Student: Which part of the target's surface does this binder cover?

Tutor: It covers a patch made mostly of loops, with exposed hydrophobic side chains and charged residues on the adjoining helices. The target is a restriction system protein Mrr-like N-terminal domain-containing protein from Bacteria candidate phyla. All structures and binding effects here are computed, not measured.

Student: The target sequence is: MQKNSTKIANFSVNDLILFCIHSIVLNSEQCSFERLVKECFTLFPDTLKFSRYPIWPDSRKLDRPLRALRSEKLIIGDSKNYFILTKTGEEKALEVAKSLRQGKLL

The starting minibinder, 79 residues long, is: GVEVPEELKERMKKFLRENEEDVKRAVKVYGEDNLKDAMNVVLQHFYDDLDIPYDELSEDEKVALIEVMLELYLEIEGE

A model of the two together, with the target as the first chain:
């Protein structure tokens, strides 16, 4: 069950991407860039869709957020490698997950 | 130069000890059979901690630094 776009608008794109990395890792998958694009588009399609072709993800929308997450030391890796949550990144992702669940219940 | 300065090796070793959990997370993701790939991203993390751009390193510098990081990692694991 996906949240509506109004509830997602209360979270930064950075928070949503961090959650997506967390979701992939929880499913015991390696978080490649392509896998992250798929997860983000599946869970938060309005964040990534092409304006002209909305059934396709616009992976360019991940570039600046991923650089920000790395600069904040919440993740390590880049688009040519697997992304890894740091300890701090996992703690933040769990906070985001809790907030998403509470928003759904409210 | 071609050689990695001893001061930098000491900082790398300290980093590995102080960031053991993040290093273990990287190794787990890549697996024991791909330790050089894991050490590449650990090296990126080290340079992020220094606020020095990893991407400005030459390929020869990256290769040398990854090999040093791997040697230090294995040394610590053997303790």
């Amino acid at each position: 069950m996906q949240k509506n776009s109004t509830k997602i608008a209360n979270f930064s794109v950075n928070d949503l991407i961090l959650f997506c990395i967390h979701s992939i890792v929880l499913n015991s998958e390696q978080c490649s860039f392509e896998r992250l694009v798929k997860e983000c588009f599946t869970l938060f399609p309005d964040t990534l869709k092409f304006s002209r072709y909305p059934i396709w993800p616009d992976s360019r929308k991940l570039d600046r957020p991923l650089r920000a997450l790395r600069s904040e030391k919440l993740i390590i890796g880049d688009s040519k490698n697997y992304f890894i949550l740091t300890k701090t990144g996992e703690e933040k992702a769990l906070e985001v997950a809790k907030s998403l669940r509470q928003g759904k219940l409210l | 130069g071609v050689e990695v300065p001893e001061e930098l090796k000491e900082r790398m070793k300290k980093f590995l000890r102080e960031n053991e959990e993040d290093v273990k997370r990287a190794v787990k993701v890549y697996g024991e059979d791909n330790l050089k790939d894991a050490m590449n991203v650990v090296l990126q993390h080290f340079y992020d901690d220094l606020d020095i751009p990893y991407d400005e390193l030459s390929e020869d510098e990256k290769v040398a630094l990854i090999e040093v990081m791997l040697e230090l990692y294995l040394e610590i694991e053997g303790e």

How do they meet?

Tutor: On binder helix 1, E21, D22 and R25 cover target T86, K87 and E90, while V29 and Y30 sit around target Y82. On helix 2, V41, Q44, H45 and D48 meet target N81, D78, I76 and R70, respectively. Each round changes the parent, meaning the best binder so far.

Student: What comes of D22->E/R25->L/Y30->I?

Tutor: Predicted binding is much weaker, with no reliable pose. In the parent, D22 and Y30 hydrogen-bond to the backbones of target K87 and Y82, and R25 forms a salt bridge with target E90. Leucine cannot supply that charge, which may be part of the cost.

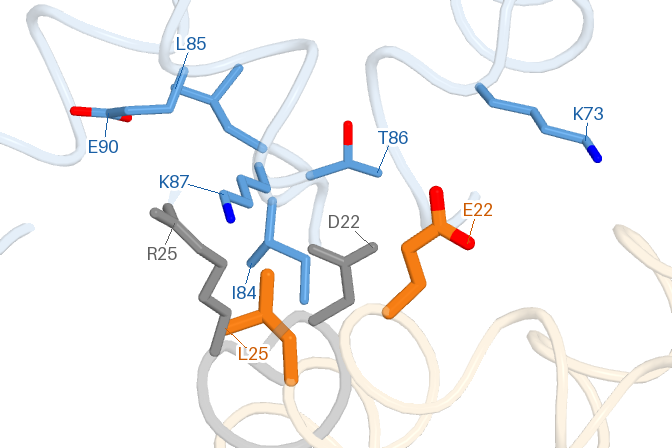
R25->L and D22->E are shown near target T86, K87 and E90, with old side chains gray, new ones orange and target residues blue. These views use one predicted model apiece and draw its polar contacts as dashes; a bond that most other predictions lack is treated as absent in the text.

Student: And E21->D/R25->W, both on helix 1?

Tutor: The calculation strongly disfavors them and leaves the pose uncertain. Aspartate has less reach than E21 toward target K87, and tryptophan puts a bulky neutral ring where arginine pairs with target E90. Either could be responsible.

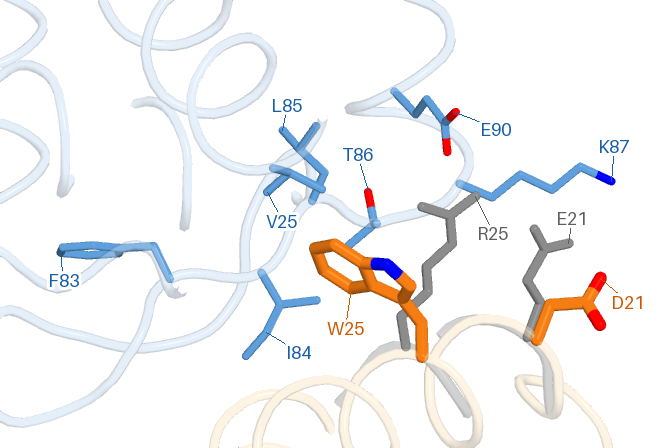
R25->W and E21->D are laid onto the parent's pose beside target T86, K87 and E90.

Student: What about A26->V/H45->F/I52->L?

Tutor: Predicted affinity is higher, and this becomes the parent. A26 only grazes target I84, whereas V26 rests against target I76. F45 keeps histidine's contact with that same isoleucine, and binder D49 gains contact with target K73. Loop position 52 has no steady contact before or after. A more hydrophobic cover for target I76 is a plausible reason, though no change is isolated.

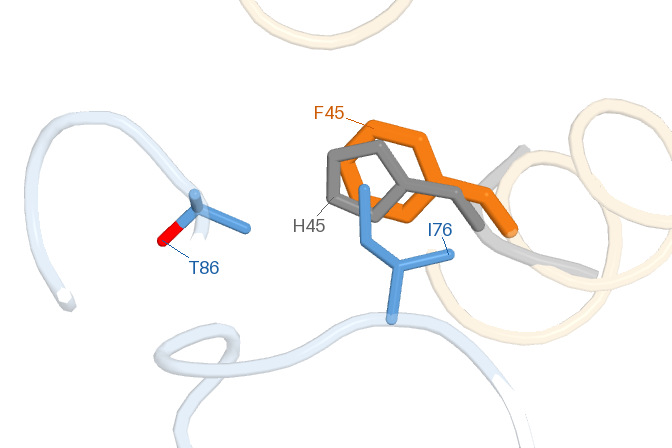
H45->F is shown with target I76 and T86.

Student: How does D22->L/D48->Q fare?

Tutor: It is predicted to weaken binding greatly, and no dependable pose emerges. Leucine's side chain cannot make D22's hydrogen bond to the target K87 backbone, and glutamine lacks the charge for D48's salt bridge with target R70. Each helix probably loses a polar anchor.

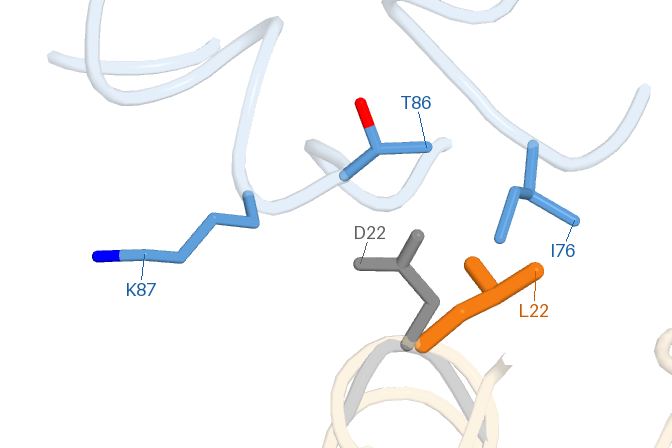
D22->L is overlaid on the parent's pose near target I76, T86 and K87.

Student: What happens with R25->Q/Q44->E/D48->Y?

Tutor: Predicted binding is sharply reduced, with the new contacts unresolved. The charges that pair with target E90 and R70 both disappear. Also, the parent's Q44 hydrogen-bonds to target D78, so glutamate there might bring two negative charges together.

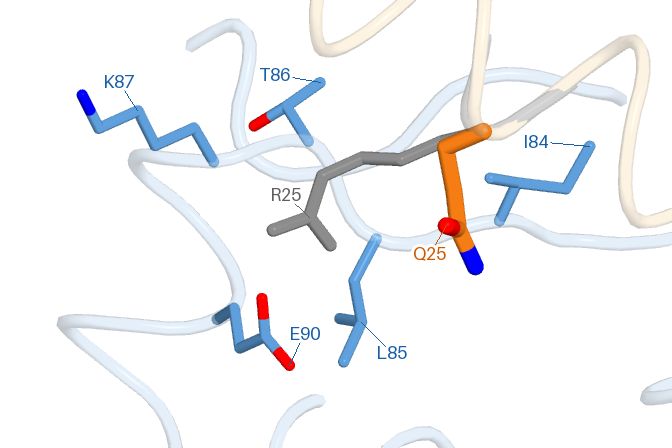
R25->Q appears beside target L85, T86 and E90.

Student: And R25->K/F45->Y?

Tutor: Predicted affinity is far lower. K25 still touches target T86 and pairs with target E90, but loses arginine's hydrogen bond to the target L85 backbone. Y45 stays against target I76. Elsewhere, binder V26 gains target I84 and binder D49 loses target K73. Perhaps arginine's branched head matters, or tyrosine's hydroxyl suits the hydrophobic site poorly; these modest contact shifts do not fully explain so large a drop.

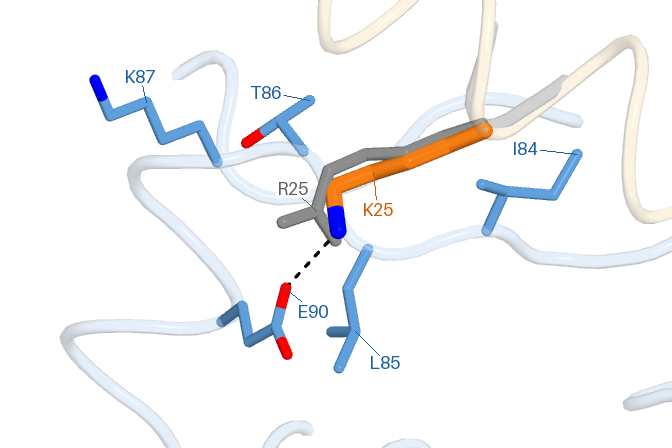
R25->K is shown with target L85, T86 and E90.

Student: What does E21->R/F45->L do?

Tutor: The pair is heavily disfavored by the calculation, which cannot place the binder with confidence. E21 lies against target K87, where arginine could be repelled. Leucine remains hydrophobic but may cover target I76 less well than F45's ring.

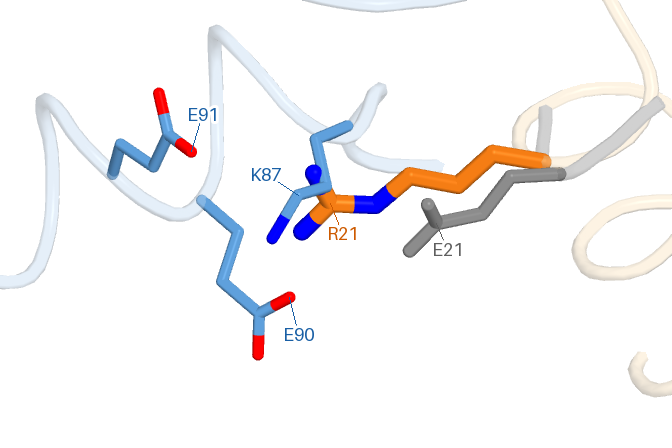
E21->R is laid onto the parent's pose near target K87, E90 and E91.

Student: How about R25->G/Y30->N/Q44->E?

Tutor: Predicted binding is much weaker, and the pose is unsettled. Glycine removes the side chain that reaches target L85, T86 and E90, and may loosen helix 1. Asparagine gives up Y30's aromatic surface against target Y82, while glutamate again risks repelling target D78.

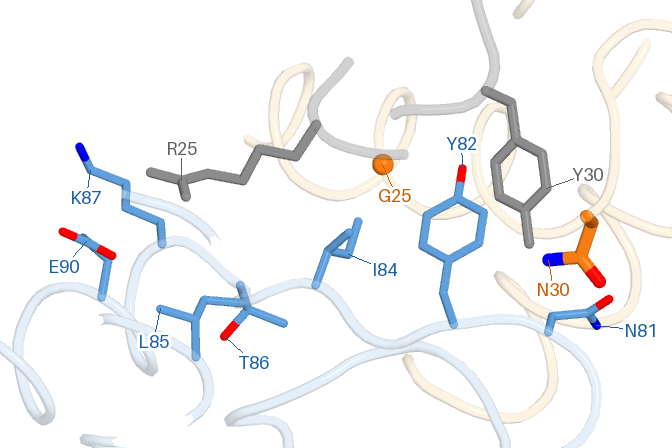
R25->G and Y30->N appear with target Y82, L85, T86 and E90.

Student: What is the result for D22->I/V26->L/D48->T?

Tutor: Predicted affinity is much lower, without a trustworthy pose. The aspartates serving the target K87 backbone and target R70 are both gone. Leucine might also crowd the spot where V26 meets target I76, but its effect cannot be separated.

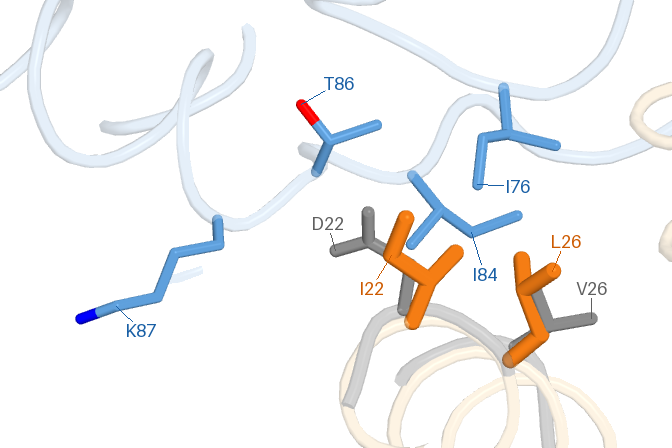
D22->I and V26->L are overlaid on the parent's pose by target I76, I84, T86 and K87.

Student: And the round with V26->R/Q44->I/D49->P?

Tutor: These changes are predicted to weaken binding severely, and the arrangement is uncertain. Arginine brings charge beside hydrophobic target I76, and isoleucine cannot keep Q44's hydrogen bond to target D78. Proline removes D49's salt bridge with target K73 and may distort helix 2.

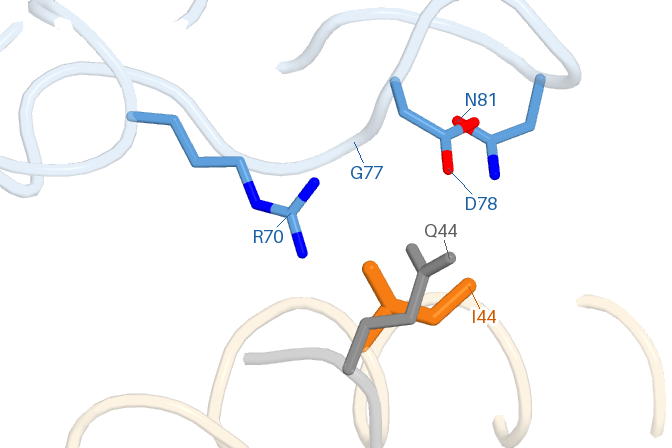
Q44->I is set on the parent's pose among target R70, G77, D78 and N81.

Student: What follows from V26->Y/D48->L?

Tutor: Predicted binding is greatly reduced, with no clear placement. Tyrosine may be too large for valine's site against target I76, and leucine offers target R70 nothing to replace D48's negative charge.

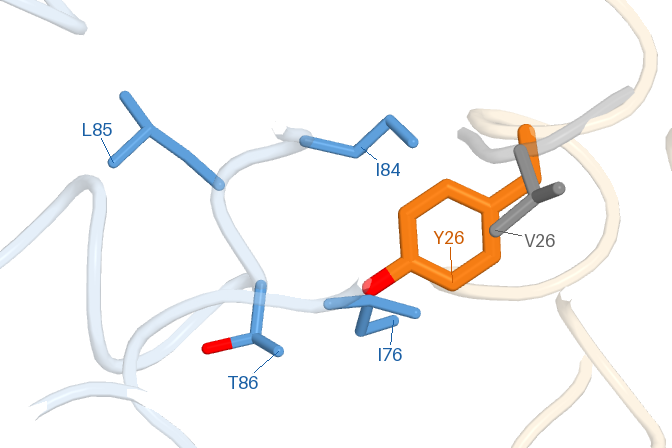
V26->Y is laid onto the parent's pose near target I76, I84, L85 and T86.

Student: How does E21->G/Y30->I compare?

Tutor: The calculation strongly disfavors it and yields no reliable contacts. Glycine strips away the side chain resting on target K87 and is a poor helix former. Isoleucine, though hydrophobic, probably cannot reproduce the fit of Y30 against target Y82.

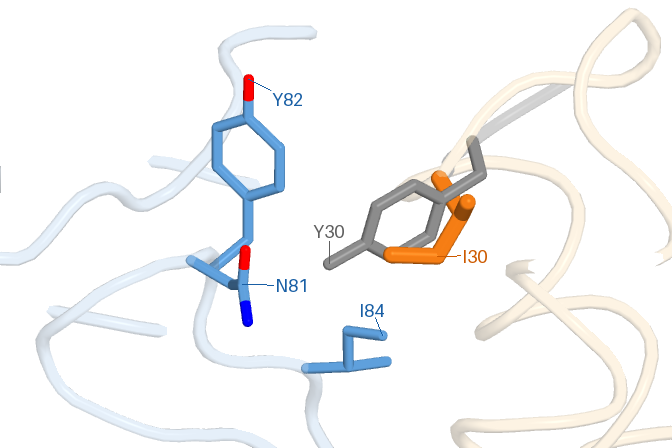
Y30->I is shown beside target N81, Y82 and I84.

Student: What about V26->W/Y30->V?

Tutor: Predicted binding is far weaker, and the pose is doubtful. A small residue against target I76 becomes very large, while a large one against target Y82 shrinks. That could create crowding at one site and a gap at the other.

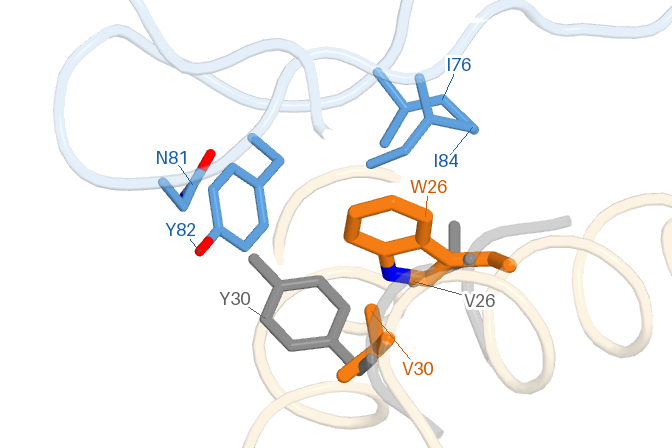
Y30->V and V26->W are overlaid on the parent's pose with target I76, Y82 and I84.

Student: And E21->Q/V29->L/D49->R?

Tutor: Predicted affinity is substantially lower, with the binder's position unresolved. V29 nestles against target Y82 and I84 and has a backbone hydrogen bond to target Q30, a fit that longer leucine may disturb. The other changes remove a negative charge near target K87 and put a positive one near target K73.

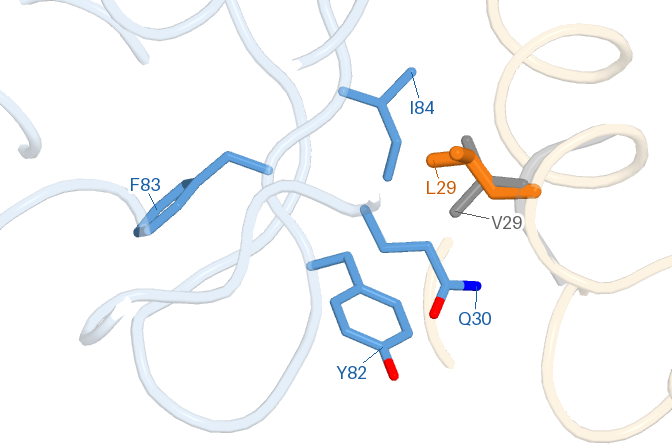
V29->L is set on the parent's pose beside target Q30, Y82 and I84.

Student: What does V41->L/F45->L/D48->E do on helix 2?

Tutor: It is predicted to weaken binding markedly, leaving no convincing pose. In the parent, these positions meet target N81, I76 and R70, respectively. Each change preserves hydrophobicity or charge, which suggests that shape and reach matter at one or more of them.

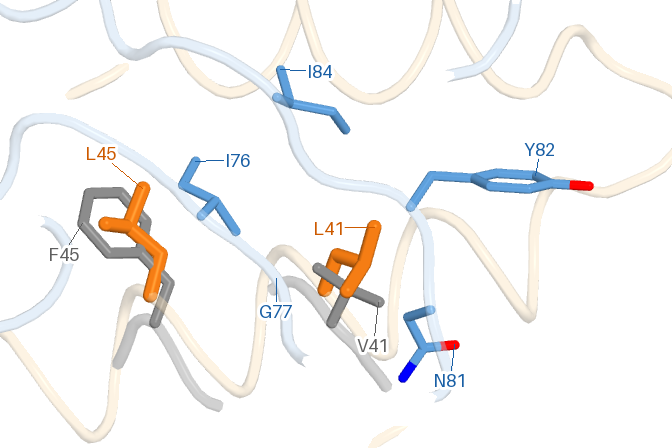
V41->L and F45->L appear with target I76, G77 and N81.

Student: How does E21->Q/R25->H/D48->P turn out?

Tutor: Predicted binding is steeply reduced, and the new contacts are uncertain. Glutamine removes the charge beside target K87. Histidine, short and mostly neutral, is unlikely to reach both target L85 and E90 as R25 does. Proline forfeits the bridge to target R70 and may disrupt the helix.

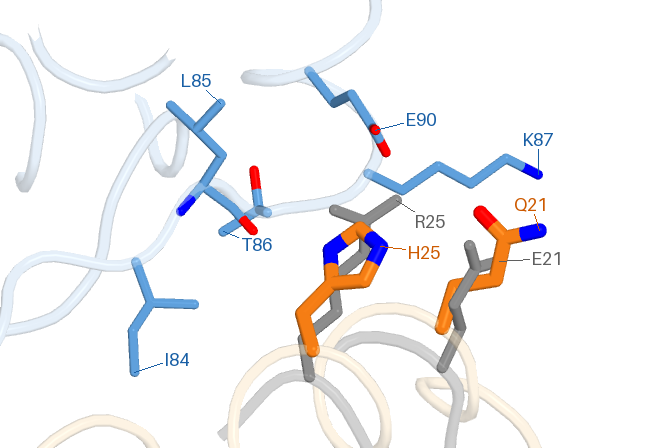
R25->H and E21->Q are shown near target L85, K87 and E90.

Student: What about R11->K/V41->S?

Tutor: Predicted binding is improved, so both changes pass into the parent. Position 11 on helix 1 has no steady target contact either way. V41 rests on target N81, whereas S41 only brushes target I76 and N81. Binder Q44 trades its hydrogen bond to target D78 for one to the target G77 backbone, also settling against that glycine, and binder V26 gains target I84. The smaller serine may let its neighbors sit closer, although neither change is tested alone.

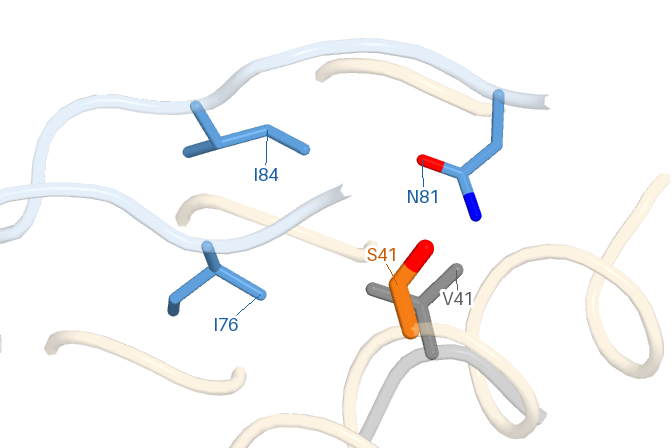
V41->S appears beside target I76, N81 and I84.

Student: And Y30->F/S41->H/F45->Q?

Tutor: This set is strongly disfavored by the calculation, with no secure pose. Phenylalanine lacks the hydroxyl that likely makes Y30's hydrogen bond to the target Y82 backbone. Histidine adds bulk at position 41, and polar glutamine replaces the ring lying on target I76 and T86. Any of these could contribute.

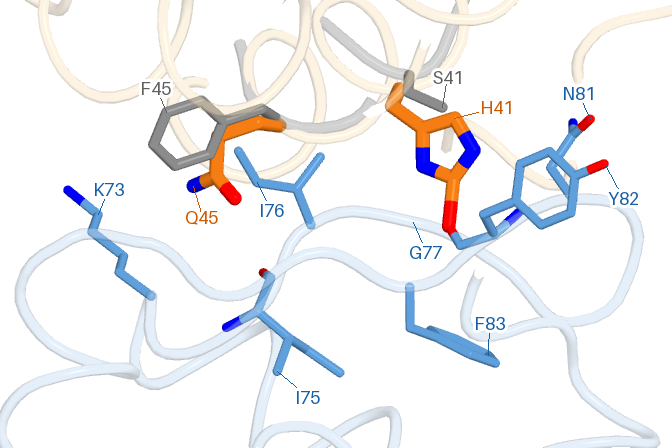
S41->H and F45->Q are shown with target I76, G77 and N81.

Student: Which design is best overall?

Tutor: The one carrying R11->K/A26->V/V41->S/H45->F/I52->L. Its predicted binding is far stronger than the starting design's, and its interface is modelled with confidence. Its sequence is: GVEVPEELKEKMKKFLRENEEDVKRVVKVYGEDNLKDAMNSVLQFFYDDLDLPYDELSEDEKVALIEVMLELYLEIEGE

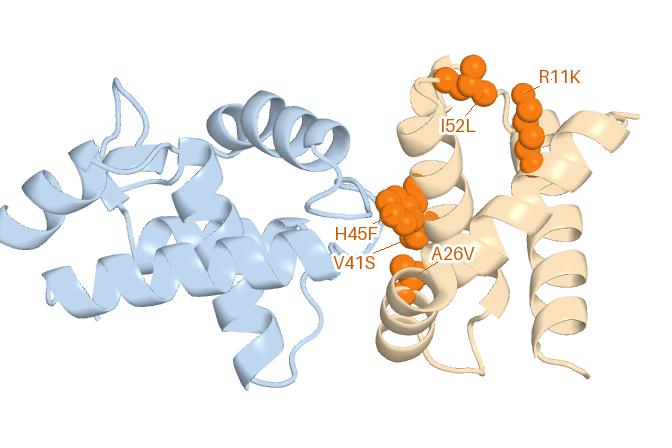
The whole final complex shows the target pale blue, the binder pale orange and side chains that differ from the start as orange spheres.

Student: So what does this target want from a binder?

Tutor: The predictions favor a closely fitted hydrophobic center: binder V26 on target I76 and I84, F45 on target I76 and T86, and V29 and Y30 around target Y82. Beside these, they favor a small residue such as serine at binder position 41.

Around that center, they favor hydrogen bonds to the target's backbone, from binder D22, R25, Y30 and Q44 to target K87, L85, Y82 and G77, respectively. Complementary charges complete the rim, with binder R25 at target E90, D48 at target R70, and acidic E21 and D49 near target K87 and K73. Binder D55 pairs with target R67 but lies near like-charged target D78, and is untested.

The predictions argue against bulky residues at binder position 26, losing the rings at 30 and 45, removing or reversing the rim charges, and putting glycine or proline in the contact helices. Since the changes come in groups, these preferences are inferences. Even so, sets of chemically similar replacements can be strongly disfavored, so the predictions favor matching each side chain's shape and hydrogen bonding as well as its charge or hydrophobicity.